The target was the J domain of human DnaJ homolog subfamily B member 2.

Target sequence: ASYYEILDVPRSASADDIKKAYRRKALQWHPDKNPDNKEFAEKKFKEVAEAYEVLSDKHKREIYDRYGRE

Starting nanobody, numbered sequentially rather than by an antibody scheme: DVQLVESGGGLVQPGGSLRLSCAASGFTFSSYTMGWFRQAPGKEREFIGAIDRSGDFTYYAISERGRFTISRDNSKNTLYLQMNSLRPEDTAVYYCAAVSDEGFFGIFEEDYDYWGQGTLVTVSS

Co-folded model of the target and the binder:
Amino acid sequence: ASYYEILDVPRSASADDIKKAYRRKALQWHPDKNPDNKEFAEKKFKEVAEAYEVLSDKHKREIYDRYGRE
Amino acid sequence: DVQLVESGGGLVQPGGSLRLSCAASGFTFSSYTMGWFRQAPGKEREFIGAIDRSGDFTYYAISERGRFTISRDNSKNTLYLQMNSLRPEDTAVYYCAAVSDEGFFGIFEEDYDYWGQGTLVTVSS
Repeated sequence: ASYYEILDVPRSASADDIKKAYRRKALQWHPDKNPDNKEFAEKKFKEVAEAYEVLSDKHKREIYDRYGRE
Repeated sequence: DVQLVESGGGLVQPGGSLRLSCAASGFTFSSYTMGWFRQAPGKEREFIGAIDRSGDFTYYAISERGRFTISRDNSKNTLYLQMNSLRPEDTAVYYCAAVSDEGFFGIFEEDYDYWGQGTLVTVSS
């Protein structure tokens, strides 16, 4: 899944939209909120954090949009 | 009063190692997600990584994978950063930080509520 899909935002999302999506998704998948599914939640959380780290940086986002995760 | 005090910084040769400590007081350390940041001269403060309140979950910035390890000892109210294979580019003031929000896992500077004063690491031959 693309980073945009991971954050549930459109490809046109603004930086502010991406930050809001991260805050929502990070809370959803926090291990403390998923005690019966910790391993899966940690995996999803790392995907969400990585998506945010890349999409919130203009340069990293441009590279990602062109080449994907690689 | 919340206090975070970093220690363990100093001068180290390229390829060397350092372990930084962050002693915490004035709050329930085990309730907080903790992070490490650094700021090189003339640059913005940069996220290194963070560890959840239990210590079971860590996330490292994509650019900092493999050389740094974050751990915590909740019985000693202490956060650690083990830095290996140090390079001159790692020269910076290193900060520990804490998020008071119910286990919110911050990866940007504005996500953190409490900050230490920093400890200087200089990597030079």

Every structure and binding outcome here is a prediction from a modeled interface, not a measurement.

The first design carried F57K in the binder's CDR2 and ranked far lower than the start. F57 had rested against target P31, E42, F45 and K46, whereas the lysine variant could not be placed reliably on the target. A flexible, charged chain was probably a poor replacement for a ring lying against proline and phenylalanine. The starting sequence remained the working design.

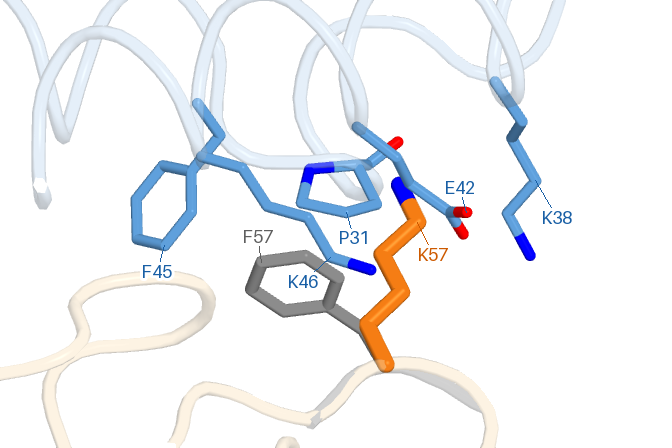
F57K laid onto the earlier pose, with the old side chain in gray, the new one in orange, and target P31, K38, E42, F45 and K46 in blue. Each close-up shows one of several predicted models, with close polar atoms joined by dashes; the text goes by what most predictions agree on, which may be fewer bonds.

F57Y, at the same position, ranked higher. The tyrosine lay against target H30, P31, A41, E42 and F45 and formed hydrogen bonds to the target backbone at W29 and E42. Elsewhere, binder D111 gained a salt bridge to target K19. Keeping the ring while adding a hydroxyl seemed to suit this partly polar patch, and the variant became the working design.

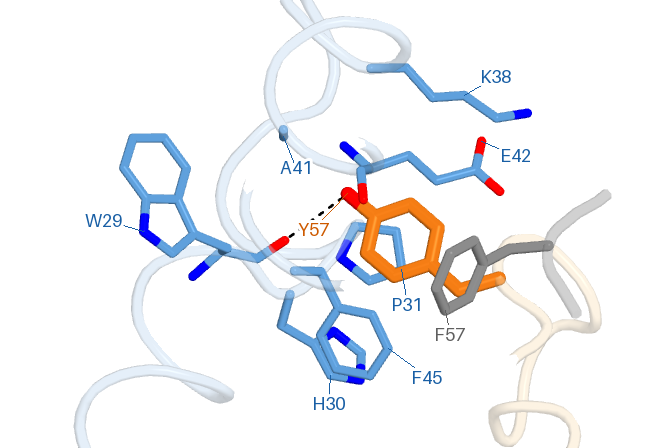
F57Y among target W29, H30, P31, K38, A41, E42 and F45.

With Y59A in CDR2, the next design ranked far lower. Binder Y59 had covered target A49, E50 and E53 and made a hydrogen bond to E53. With alanine there, modeling gave no dependable complex, probably because a methyl group could supply neither the ring's surface nor its polar tip. Y59 was kept.

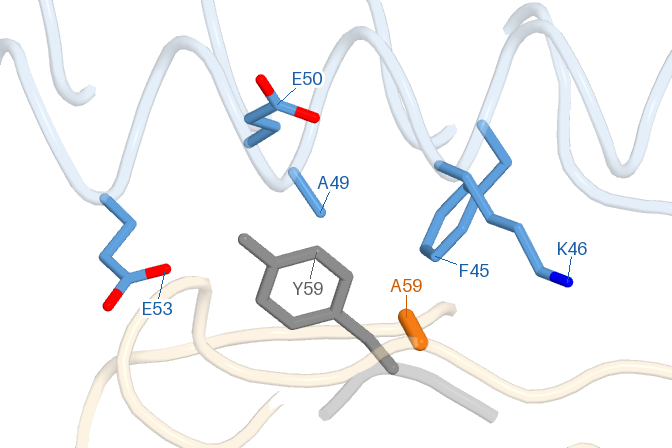
Y59A beside target F45, K46, A49, E50 and E53.

The CDR3 substitution D101N also ranked far lower than the working design. Binder D101 had formed a salt bridge with target R23, and the nearly same-sized but neutral asparagine left the binding mode uncertain. Losing a negative charge beside a basic part of the target may have mattered, though an effect on the loop's shape was also possible. The aspartate stayed.

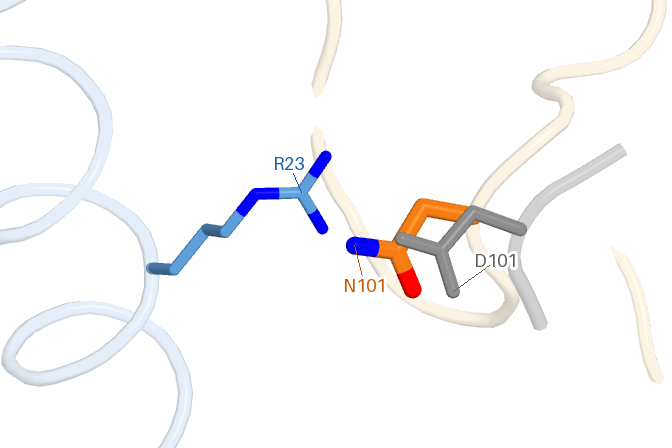
D101N laid onto the earlier pose, next to target R23.

Back in CDR2, Y59N sent the ranking far lower and was discarded. No trustworthy arrangement replaced the one in which the tyrosine met target A49, E50 and E53. Asparagine could in principle donate a hydrogen bond, but it was probably too short to reach E53 in the same way and too small to cover the helix.

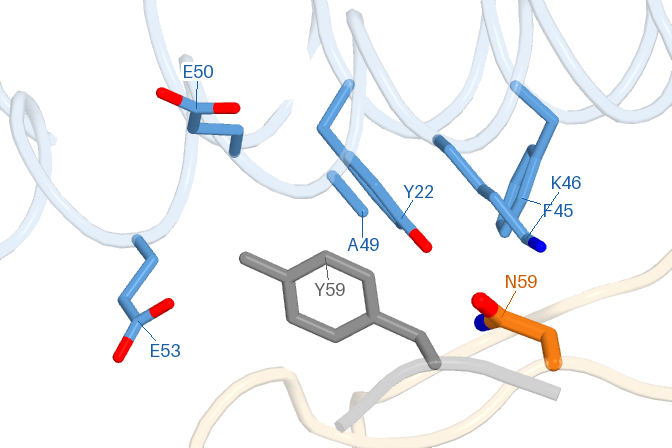
Y59N with target Y22, F45, K46, A49, E50 and E53.

A design with Y59M likewise ranked far lower. Methionine offered hydrophobic bulk but no hydroxyl for target E53, and again the binder found no convincing position. Together, the alanine, asparagine and methionine results suggested that this site favored tyrosine's combination of a flat ring and a distant donor, without showing which mattered more. The working design retained Y59.

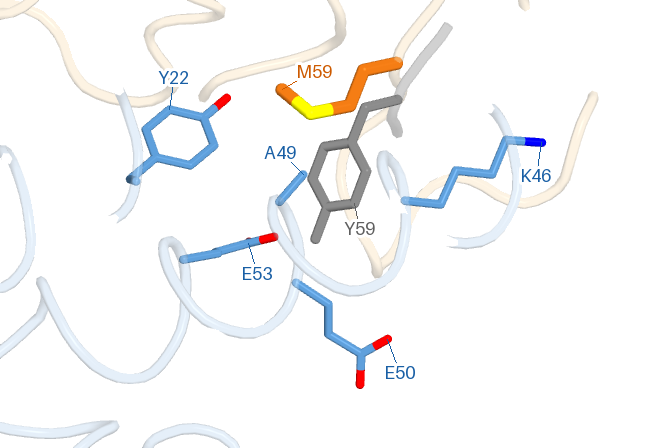
Y59M near target Y22, K46, A49, E50 and E53.

F108L, in CDR3, ranked higher than the working design. The phenylalanine had touched target Y52, E53 and S56, and leucine kept only Y52 and S56. Binder Y59 also stopped packing against E53, and framework residue R65 lost its salt bridge to target E50. These losses did not explain the improvement, although leucine may simply have fitted the helix surface more comfortably. F108L was carried forward with F57Y.

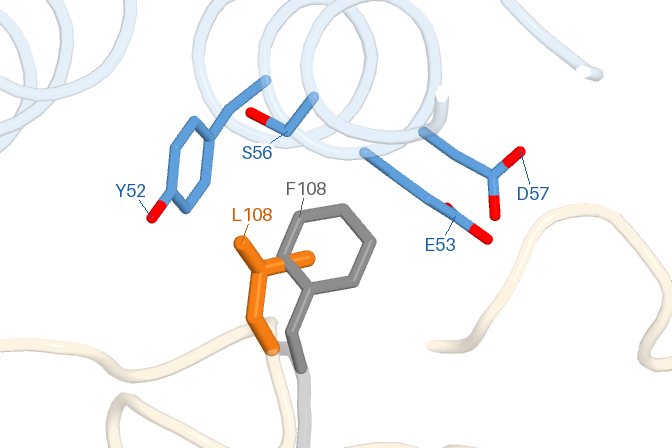
F108L alongside target Y52, E53, S56 and D57.

The design bearing D56S in CDR2 ranked lower. Binder D56 had leaned on target P31 and paired with K38, while serine only grazed target K38 and E42. The neighboring binder Y57 also lost its hydrogen bond to the backbone of target W29. The acid plausibly both complemented the lysine and helped position this stretch of loop, and it remained in the working design.

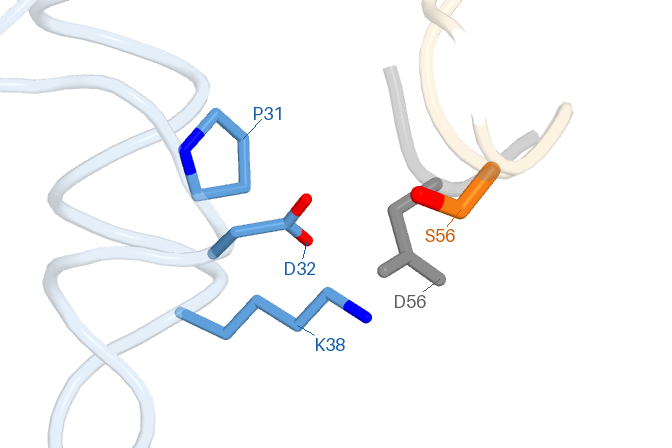
D56S with target P31, D32 and K38.

Introducing E110Y into CDR3 gave a lower ranking. Binder E110 had no persistent target contact in the working design, and the tyrosine merely brushed target K19. The contacts said little about the cause, but the substitution may have given up a loose attraction to nearby basic residues without burying the new ring. It was not kept.

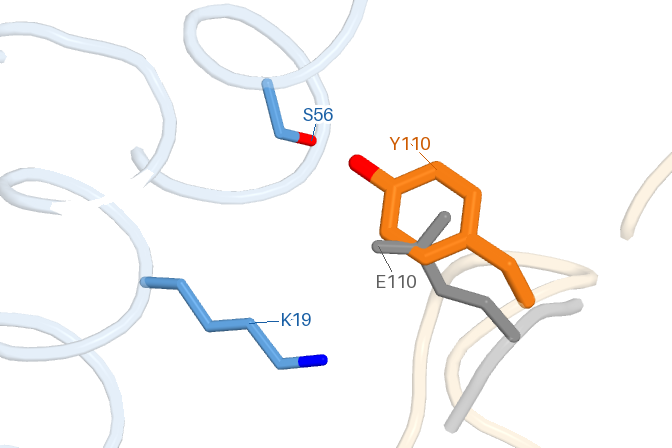
E110Y near target K19 and S56.

Y57R in CDR2 ranked far lower. Arginine packed against target E42 and formed a salt bridge with it, but gave up the tyrosine's contacts with W29, H30, P31, A41 and F45, and the binder shifted. Binder T58 and D101 gained hydrogen bonds to target K46 and H30, respectively, while binder E102 came near the like-charged target D32. Binder Y59, D101 and F104 lost their respective contacts with target E50, R23 and Y22. A new charge pair evidently could not replace the ring, and Y57 stayed.

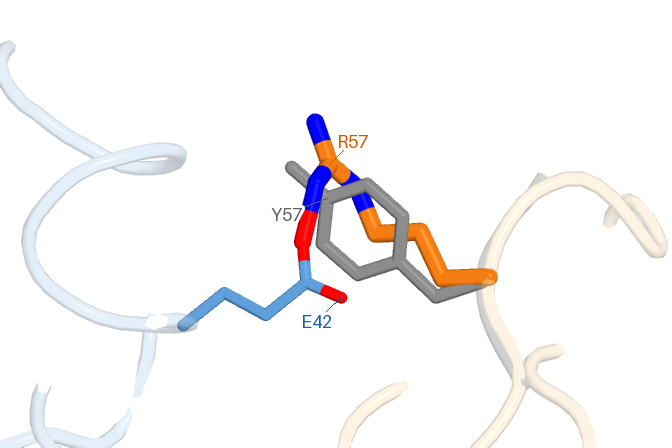
Y57R and target E42, with the old binder laid onto the new pose.

The next design, G103P in CDR3, ranked lower. Proline settled against target H30, which glycine had only skimmed, and binder R65 regained its salt bridge to target E50. The added contacts did not account for the decline. One possibility was that proline restricted a backbone conformation open to glycine. The working design was unchanged.

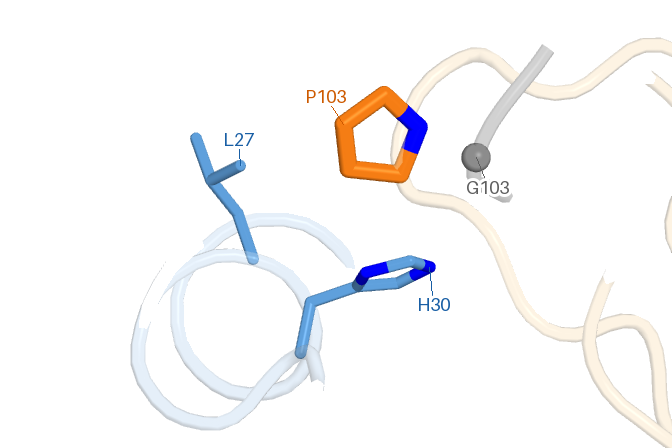
G103P beside target L27 and H30.

One residue along CDR3, F104W produced a design that ranked higher. Tryptophan preserved the packing against target Y22 and R23 and extended it to L27. The salt bridge from binder R65 to target E50 returned, while that from binder D101 to target R23 disappeared, so the latter pair was apparently dispensable in this setting. The larger ring probably helped by covering more of the helix's nonpolar surface. F104W joined F57Y and F108L in the working design.

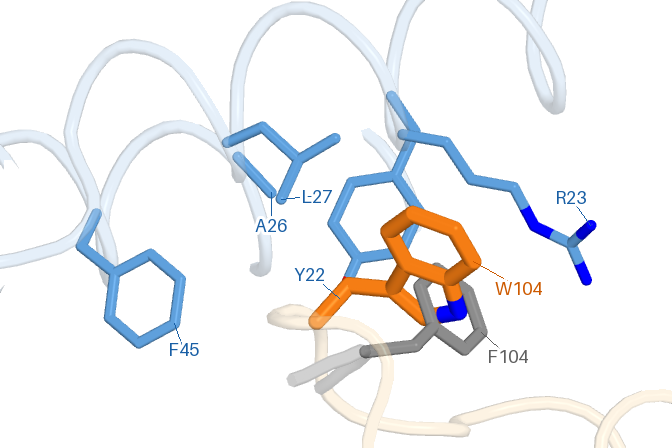
F104W among target Y22, R23, A26, L27 and F45.

Y57F, which restored the original CDR2 residue, ranked lower. In the current model, Y57 lay against target P31 and E42 and no longer showed its earlier hydrogen bonds. Phenylalanine touched those residues as well as F45 and K46, but binder R65 lost its pairing with target E50. Tyrosine had now been preferred in both backgrounds, though particular hydrogen bonds could not fully explain why. It was retained.

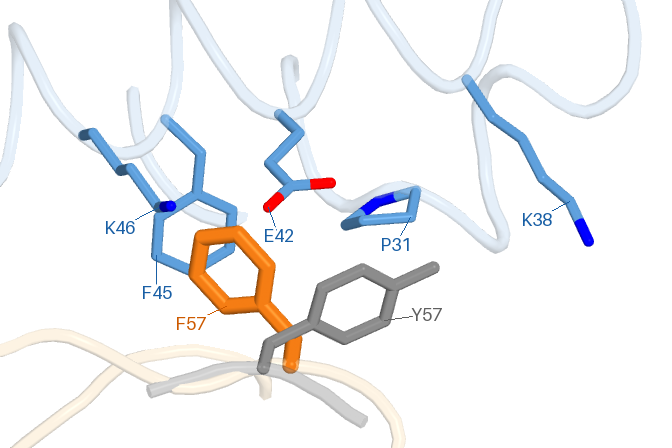
Y57F with target P31, K38, E42, F45 and K46.

With G103R in CDR3, the design ranked far lower. Glycine had made only glancing contact with target A26, L27, H30 and F45, whereas arginine pressed against L27 and brought its positive charge close to target K33. Binder E102 gained a backbone hydrogen bond to target H30, and binder E110 and D111 paired with target R23. However, binder Y59, W104 and L108 lost their packing against target E50, Y22 and S56, respectively. As with proline, a larger residue seemed to fit poorly, and G103 stayed.

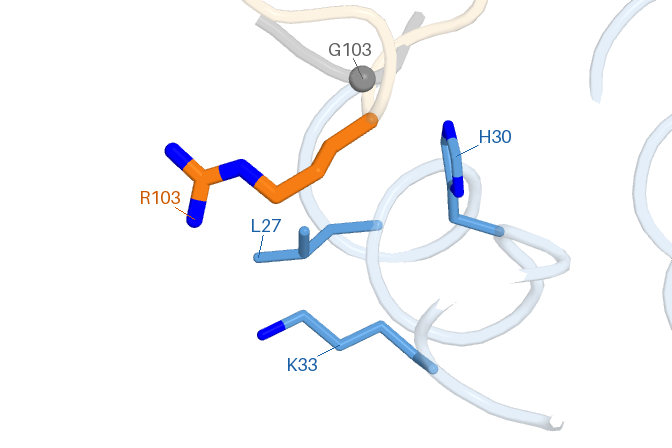
G103R near target L27, H30 and K33.

The CDR3 substitution L108I ranked far lower too. Leucine had sat against target Y52 and S56, but isoleucine met K19, Y22, R23 and Y52 in a displaced binding mode. Binder W104 moved from target Y22 and R23 to P31 and F45, and binder Y59 came away from target E50. Because the isomers shared size and hydrophobicity, isoleucine's branch next to the backbone was the likely difficulty. Leucine was kept.

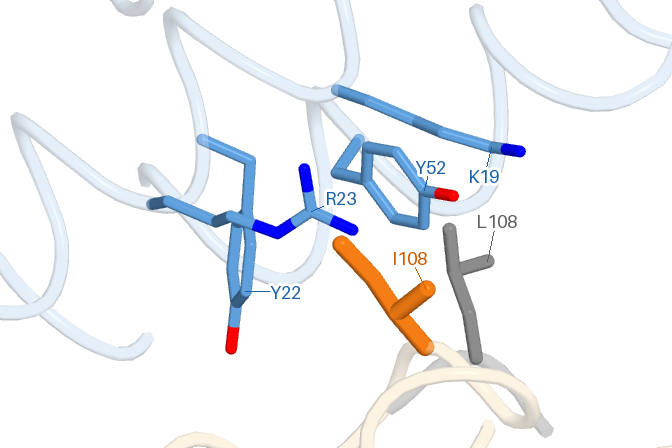
L108I with target K19, Y22, R23 and Y52, the old binder laid onto the new pose.

A far lower ranking followed F105K in CDR3. Binder F105 had packed against target F45 while its backbone hydrogen-bonded to target Y22, and lysine kept just a faint contact with Y22. Binder W104 again left Y22 and R23, this time for target H30, P31 and F45, and binder Y59 lost target E50. Putting a charge in place of the ring appeared to unseat the loop, and the substitution was dropped.

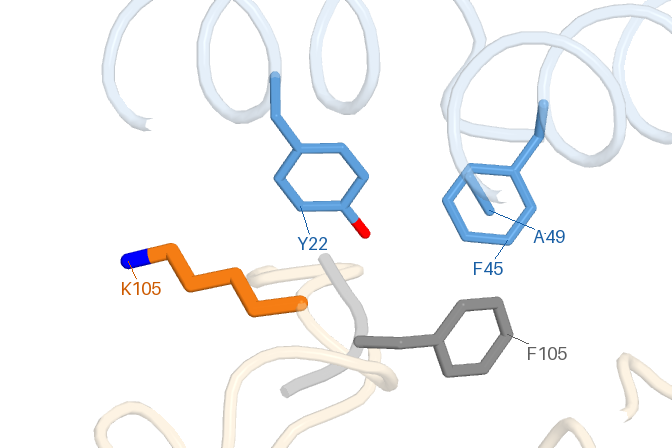
F105K beside target Y22, F45 and A49.

I107N, also in CDR3, ranked far lower than the working design. The isoleucine had nestled against target A49, Y52 and E53, and the asparagine variant yielded no reliable complex. A polar amide was presumably ill suited to the nonpolar surface offered by the alanine and the tyrosine ring. I107 remained.

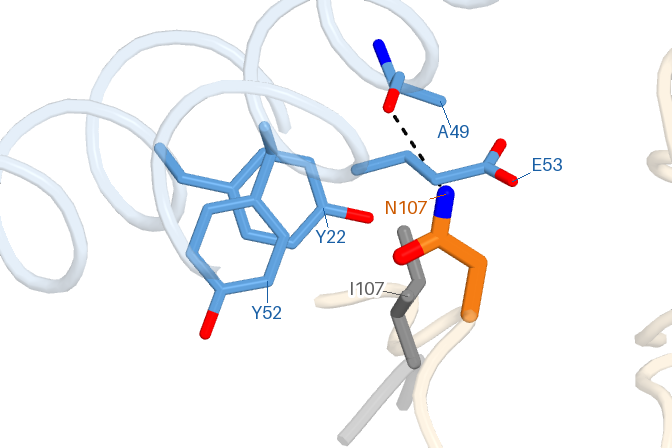
I107N among target Y22, A49, Y52 and E53.

The design with W104E in CDR3 ranked far lower and was set aside. Tryptophan had spanned target Y22, R23 and L27, while with glutamate the binder's placement was unresolved. Although R23 offered a possible charge partner, the results for phenylalanine, tryptophan and glutamate suggested that broad aromatic packing mattered more here.

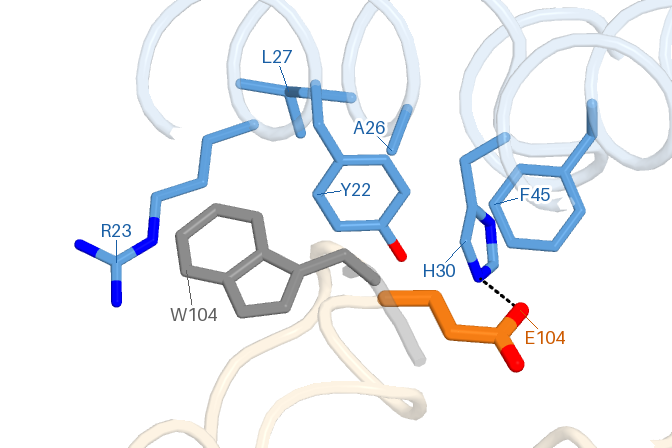
W104E with target Y22, R23, A26, L27, H30 and F45.

The best design overall combined F57Y, F104W and F108L. It ranked far higher than the start, and its interface was predicted with confidence.

Final sequence: DVQLVESGGGLVQPGGSLRLSCAASGFTFSSYTMGWFRQAPGKEREFIGAIDRSGDYTYYAISERGRFTISRDNSKNTLYLQMNSLRPEDTAVYYCAAVSDEGWFGILEEDYDYWGQGTLVTVSS

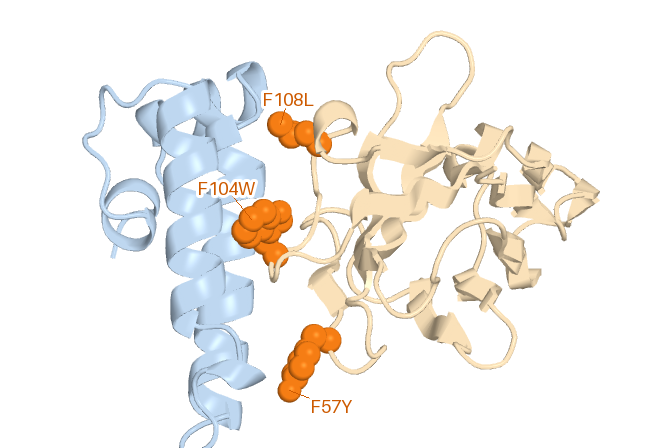
The whole final complex, with the target in pale blue, the binder in pale orange, and the side chains introduced by F57Y, F104W and F108L as orange spheres.

For this target, the predictions favored a binder that laid aromatic and aliphatic side chains across the helices. In CDR3, that meant a large ring at 104 over target Y22, R23 and L27, with tryptophan ahead of phenylalanine, and F105 against target F45 with a backbone hydrogen bond to Y22. It also meant a hydrophobic I107 against target A49, Y52 and E53, and leucine at 108 against target Y52 and S56. In CDR2, tyrosine was the preferred residue among those tried both at 57, beside target P31 and E42, and at 59, where it covered target A49 and E50 and hydrogen-bonded to E53.

Around that core, the models favored keeping the binder's acidic D56, D101 and E110, although none held a steady contact in the final complex. Binder I62 against target E50 and E53, binder R65 paired with E50, and binder D111 paired with target K19 completed the interface but were never substituted. The predictions disfavored charged residues at binder positions 57, 104 and 105, a polar amide at 107, loss of the tyrosine at 59, isoleucine at 108, and proline or arginine in place of G103. Extra contacts alone did not raise the predicted ranking, least of all when they came at the cost of aromatic packing against target Y22.